Side-chain changes in a nanobody against PqqD

The target is coenzyme PQQ synthesis protein D (PqqD) from Desulfobacterales.

Target sequence: MSNSIIKQEINDELMLYQTGREMVHVLNPTARLIYDLYQQGYNTDQITDSMEQTFDIQCTQDLKNDISECIAQLKENQVIL

Starting nanobody, numbered sequentially along the chain: QVQLVESGGGLVQAGGSLRLSCAASGSTESIKQTGWYRQAPGKQRELVAAINKLMITSYADSVKGRFTLSRDNAKNTVYLQMNSLKPEDTAVYYCNVKTKKEYWGQGTQVTVSS

All structures here are computed models, and every binding outcome is a prediction drawn from them rather than a measurement.

The first variant puts phenylalanine in place of the binder's Ser58, a CDR2 residue that hydrogen-bonds to the target's His25. Does this make the predicted association less stable than in the parent, meaning the best design so far?

Result: Yes, far less stable. The model finds no reliable placement for the binder, perhaps because the ring is too bulky beside the target's strand.

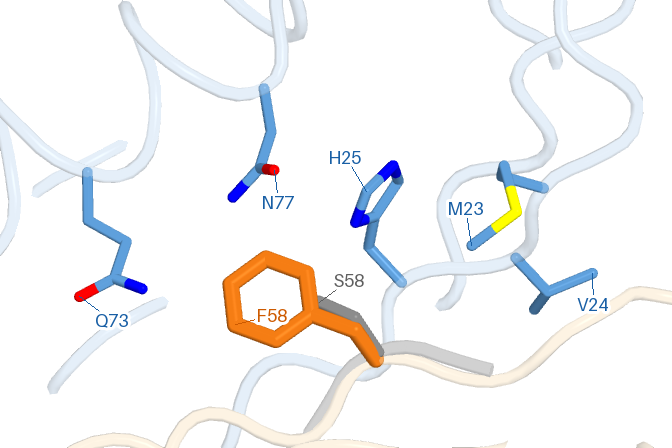
Phenylalanine in place of Ser58 near target Met23, Val24 and His25, with the old side chain gray, the new one orange and target residues blue. Only one of the repeated predictions is pictured each time, with dashes for its possible hydrogen bonds; the text follows the consensus of the predictions, so the two can differ.

Now take glycine in place of the same Ser58, which also rests against target His25. Is this variant predicted to hold on as well as the parent?

Result: No, much less well, and its position is again uncertain. Glycine offers His25 no side chain and may loosen the backbone. Serine stays.

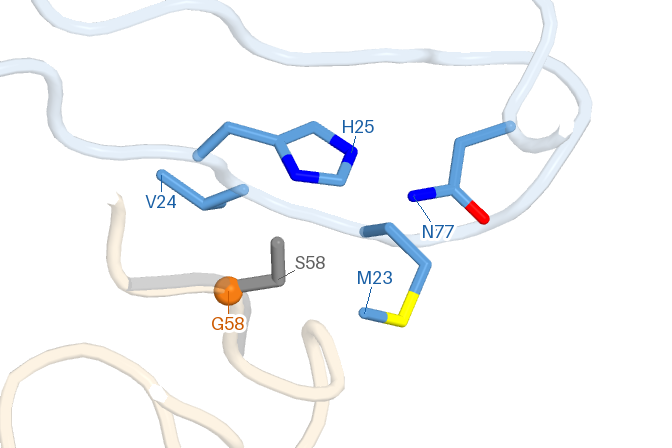
Glycine in place of Ser58, near target Met23, Val24 and His25.

In CDR1, leucine goes in place of Lys32, which lies against target Glu69. True or false: this change favors predicted binding.

Result: False; binding is essentially unaffected. Leucine touches Glu69 too, suggesting that the positive charge contributes little in this parent. Lysine stays.

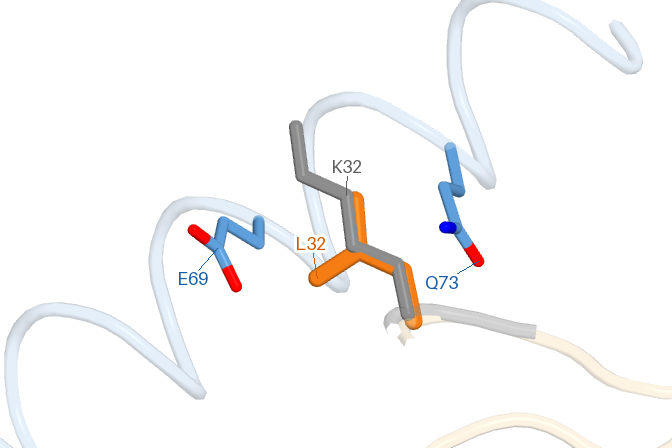
Leucine in place of Lys32, with target Glu69 and Gln73.

Consider phenylalanine in place of Leu54, a CDR2 residue touching Asp66, Ile67 and Cys70 on a target helix. Should the modelled variant bind worse than the parent?

Result: No, it should bind better, and it becomes the parent. The ring meets target Asp66, Glu69, Cys70 and Gln73. The binder's Lys53 switches its salt bridge from Asp66 to Glu69, and its Met55 reaches target Asn28. The gain may reflect this resettling of the loop as much as the ring itself.

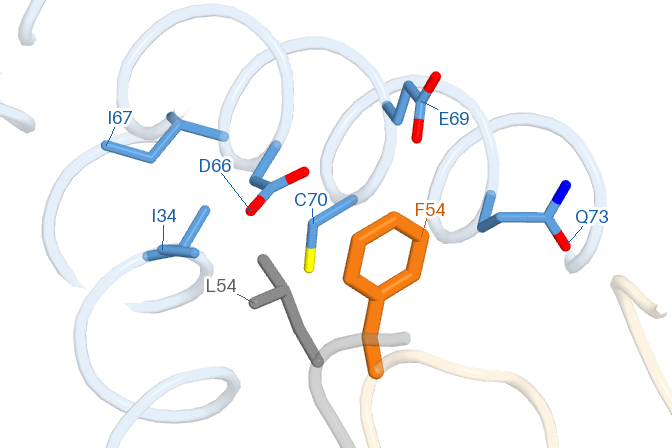
Phenylalanine in place of Leu54, with target Asp66, Ile67, Glu69, Cys70 and Gln73.

Two CDR2 changes come together: aspartate in place of Met55, which touches target Asn28, and leucine in place of Thr57, whose backbone hydrogen-bonds to that of target Val26. In which direction does predicted binding move?

Result: Upward, and both changes carry forward. Asp55 only grazes the target, while Leu57 keeps the backbone bond and adds side-chain contact with Val26. That nonpolar contact may help, but neither change is tested alone.

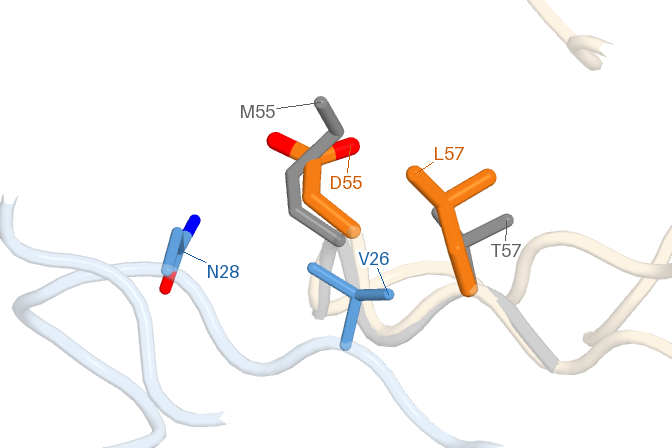
Leucine in place of Thr57 and aspartate in place of Met55, with target Val26 and Asn28.

Next, arginine goes in place of Lys53, which pairs with target Glu69, and leucine in place of Phe54, which covers the target helix around Cys70. Is the predicted effect affinity-enhancing, affinity-reducing or neutral?

Result: Affinity-reducing, so the parent stands. Arg53 forms a salt bridge with target Asp66, and Leu54 touches only Asp66 and Cys70. Undoing the earlier phenylalanine gain is a plausible cause, though arginine may contribute.

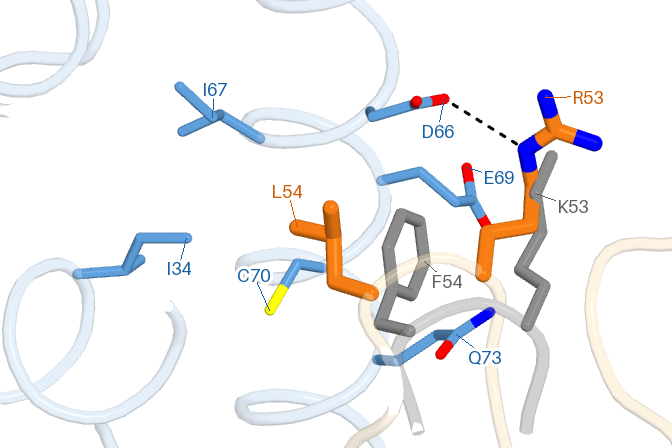
Leucine in place of Phe54 and arginine in place of Lys53, with target Asp66, Glu69, Cys70 and Gln73.

Another variant has arginine in place of Lys53, valine in place of Phe54 and alanine in place of Ser58. The old residues meet the target at Glu69, around Cys70 and at His25, respectively. Does the modelled association become less stable?

Result: Yes, much less stable, and the changes are dropped. Arg53 hardly reaches Glu69, Val54 retains only Asp66 and Cys70, and Ala58 cannot hydrogen-bond to His25. The loss fits the earlier sensitivity at position 58, but cannot be assigned to one change.

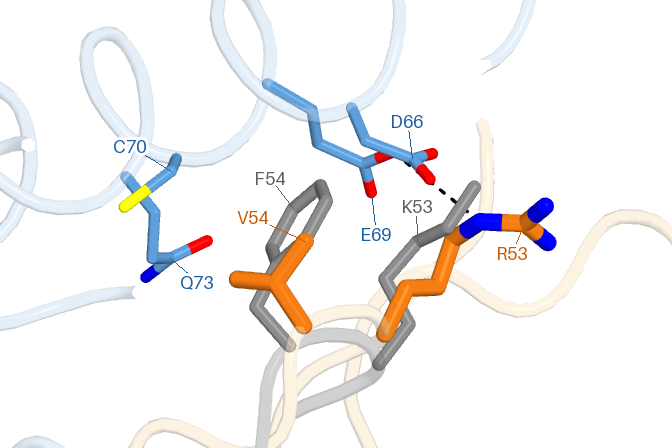
Valine in place of Phe54 and arginine in place of Lys53, with target Asp66, Glu69, Cys70 and Gln73.

Take asparagine in place of Lys53, the partner of target Glu69, and tyrosine in place of Leu57, which lies against target Val26. Is this variant expected to hold on as well as the parent?

Result: Yes, about as well, and the parent stays. The binder's Asn53 and Asn52 both hydrogen-bond to target Gln73, perhaps offsetting the lost salt bridge. Tyr57 gives up side-chain contact with Val26 but preserves the backbone bond.

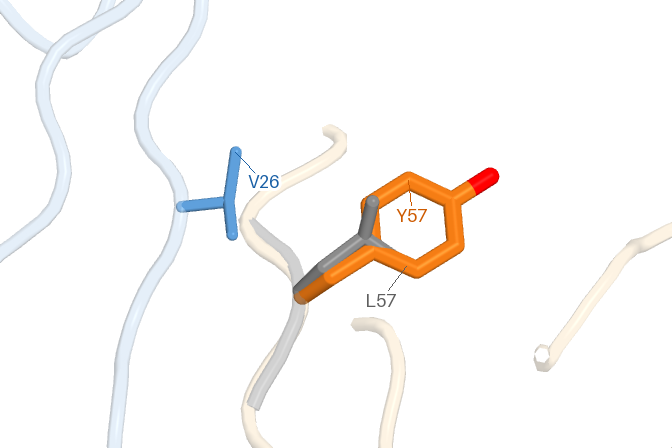
Tyrosine in place of Leu57, beside target Val26.

Here lysine goes in place of Gln33 in CDR1, glycine in place of Phe54, and glutamate in place of Lys100 in CDR3. Of the old residues, only Phe54 steadily touches the target, around Cys70. True or false: these changes favor predicted binding.

Result: False; they disfavor it and are dropped. Lys33 and Glu100 make no steady contact, and Gly54 just brushes target Ala31 and Cys70. The binder's Ile56 leaves target Leu27 and Ala31, and the Glu69 salt bridge breaks. Glycine is the likeliest cause, though it is not isolated.

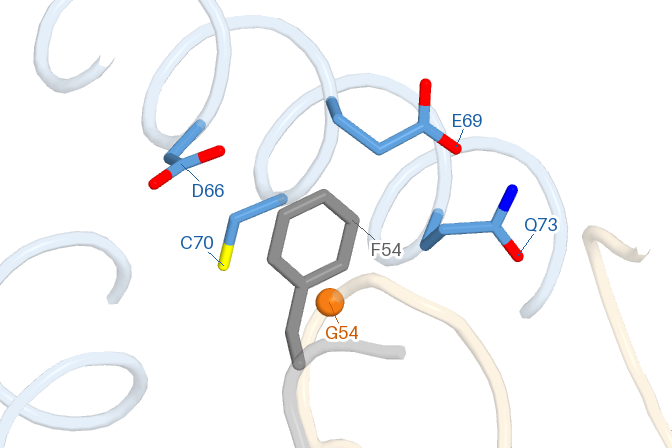
Glycine in place of Phe54, with target Asp66, Glu69, Cys70 and Gln73.

Now serine alone goes in place of Phe54, whose ring touches target Asp66, Glu69, Cys70 and Gln73. Should this variant bind worse in the model?

Result: No, it should bind better, and it becomes the parent. Ser54 touches just Cys70, and the binder's Asn52 gains a hydrogen bond to Gln73. Yet that bond also appears in the glycine variant, and the same Ile56 contacts and salt bridge are lost, so the contacts do not explain the gain. The ring is evidently dispensable in this arrangement.

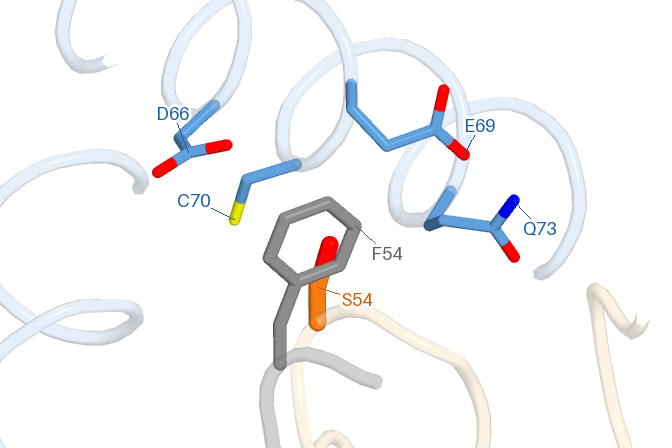
Serine in place of Phe54, with target Asp66, Glu69, Cys70 and Gln73.

Consider arginine in place of Ile56, a CDR2 residue resting against target Leu74. Which way does predicted binding move?

Result: Sharply downward, with no dependable binding geometry, so the parent stays. With these loop neighbors, a long charged side chain may be unable to settle beside the nonpolar Leu74.

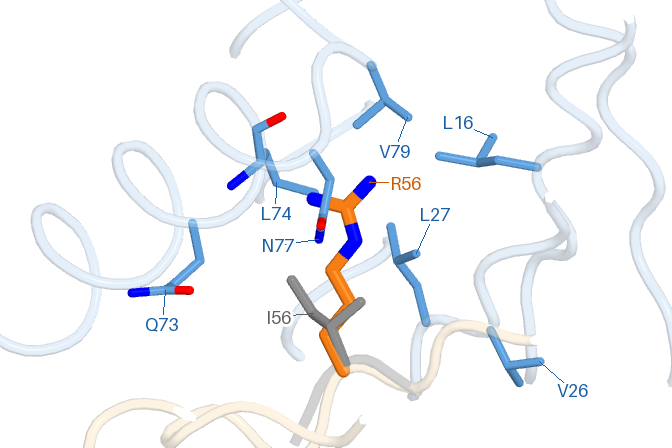
Arginine in place of Ile56, laid onto the parent's pose near target Leu27, Gln73, Leu74 and Asn77.

The next variant combines tyrosine in place of Asn52, phenylalanine in place of Ser54 and arginine in place of Ile56. The old residues contact target Gln73, Cys70 and Leu74, respectively. Classify the predicted effect as affinity-enhancing, affinity-reducing or neutral.

Result: Affinity-enhancing, and all three carry forward. Phe54 now occupies a largely nonpolar pocket of target Ala31, Ile34, Met51, Leu63, Asp66, Ile67 and Cys70, with a backbone hydrogen bond to Asn28. Tyr52 lies against target Gln73 and Asn77. Arg56 runs along target Leu27 and Leu74 and hydrogen-bonds to His25 and Asn77. The binder's Lys32 also gains a salt bridge to Glu69, while its Ser58 loses the His25 hydrogen bond. Since arginine alone is harmful, the changes probably cooperate, reseating the loop so that the ring is buried and arginine finds polar partners.

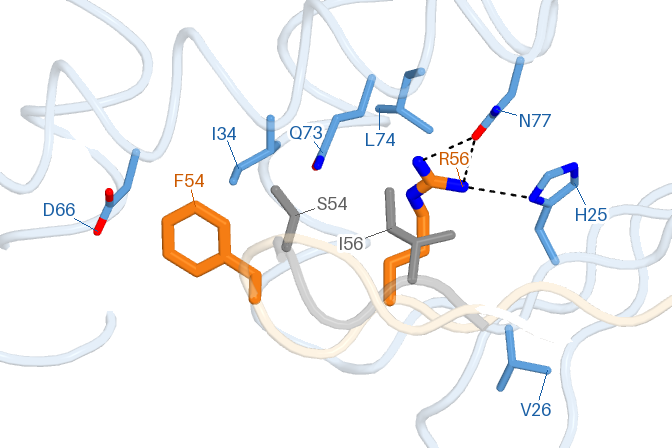
Phenylalanine in place of Ser54 and arginine in place of Ile56, with target His25, Ile34, Asp66, Leu74 and Asn77.

In this parent, glycine goes in place of Phe54, which sits among target Ala31, Ile34, Met51 and Ile67. Does the predicted association become less stable?

Result: Yes, drastically, and the binder can no longer be placed with confidence. This arrangement probably depends on filling the pocket, which glycine cannot do. Phenylalanine stays.

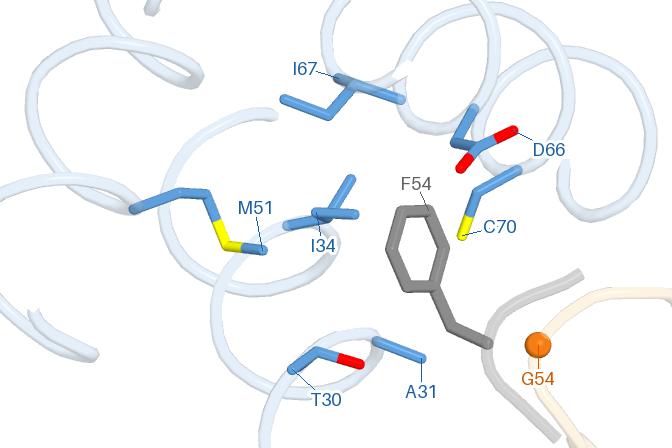
Glycine in place of Phe54, with target Ala31, Ile34, Met51, Ile67 and Cys70.

Now try proline in place of Phe54, which both fills the pocket and bonds through its backbone to target Asn28. Is this variant predicted to hold on as well?

Result: No, far less well, and it is dropped. No trustworthy complex emerges. Proline is probably too short for the pocket and may also distort the loop.

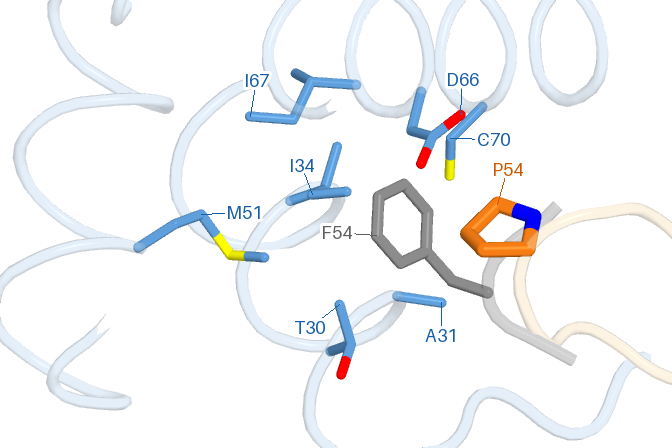
Proline in place of Phe54, with target Ala31, Ile34, Met51, Ile67 and Cys70.

Take isoleucine in place of Phe54, whose pocket contacts include target Met51 and Leu63. True or false: this change favors predicted binding.

Result: False; it strongly disfavors binding, and the parent stands. Ile54 touches target Thr30, Ala31, Ile34, Asp66, Ile67 and Cys70, but misses Met51 and Leu63 and loses its Asn28 bond. Nonpolar character alone seems insufficient without the ring's reach and shape.

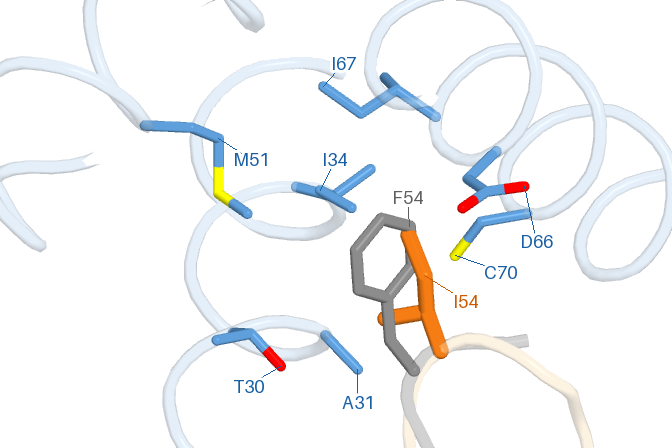
Isoleucine in place of Phe54, with target Thr30, Ala31, Ile34, Met51, Ile67 and Cys70.

Consider tyrosine in place of Asp55, which only grazes target Asn28. Should the modelled variant bind worse than the parent?

Result: Yes, far worse, so aspartate stays. Tyr55 meets target Leu27 and Leu74 and hydrogen-bonds to Asn77, a site the binder's Arg56 uses in the parent. The binder's Tyr52 loses Asn77, and its Lys53 loses Cys70 and a backbone bond to Gln73. The new contacts probably come at the cost of disturbing the loop.

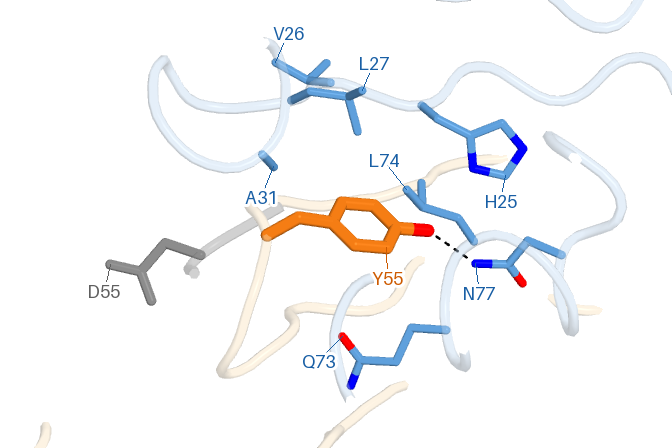
Tyrosine in place of Asp55, with target Leu27, Gln73, Leu74 and Asn77.

Alanine goes in place of both Tyr52, which touches target Gln73 and Asn77, and Lys53, which lies along the target helix and forms a salt bridge with Asp66. In which direction does predicted binding move?

Result: Downward, and the parent stays. Both alanines scarcely reach the target, and the binder's Arg56 trades its bonds to His25 and Asn77 for one to Gln73. The larger pair probably braces the loop against the helix, though their separate contributions are unknown.

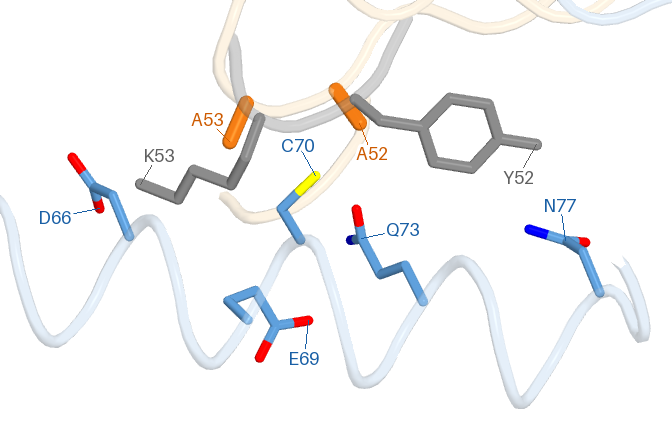
Alanine in place of Tyr52 and Lys53, with target Asp66, Glu69, Cys70, Gln73 and Asn77.

The best design overall carries Tyr52, Phe54, Asp55, Arg56 and Leu57. Its interface is modelled with confidence, and it is predicted to bind far better than the starting nanobody.

Final sequence: QVQLVESGGGLVQAGGSLRLSCAASGSTESIKQTGWYRQAPGKQRELVAAIYKFDRLSYADSVKGRFTLSRDNAKNTVYLQMNSLKPEDTAVYYCNVKTKKEYWGQGTQVTVSS

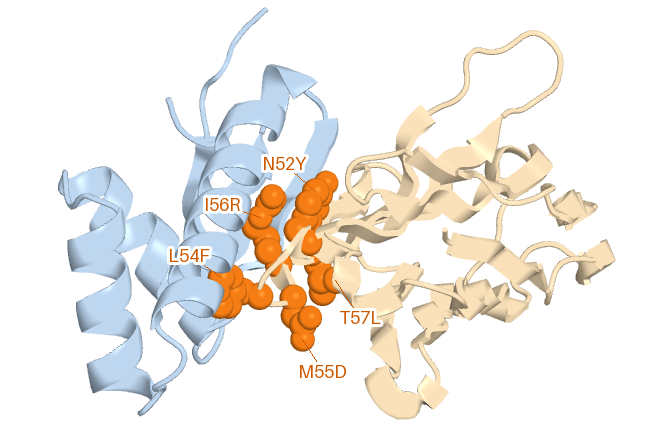
The final complex, with the target pale blue, the binder pale orange and side chains that differ from the start as orange spheres.

The predictions favor a binder that grips this target mainly through CDR2. Binder residues 57, 59 and 61 pair their backbones with target Val26, Val24 and Glu22, with the small, polar Ser58 beside His25. Phenylalanine at binder position 54 fills the nonpolar pocket reaching to target Met51 and Leu63. It is favored as part of a set with tyrosine at 52 and arginine at 56, whose long chain spans nonpolar surface and ends in hydrogen bonds. Lysines at binder positions 53 and 32 complement target Asp66 and Glu69, although earlier parents tolerate their replacement.

The predictions argue against replacing Ser58, putting tyrosine at 55, trimming 52 and 53 together, or introducing Arg56 without its companion changes. Once the loop is seated in the pocket, they also disfavor glycine, proline and isoleucine at 54.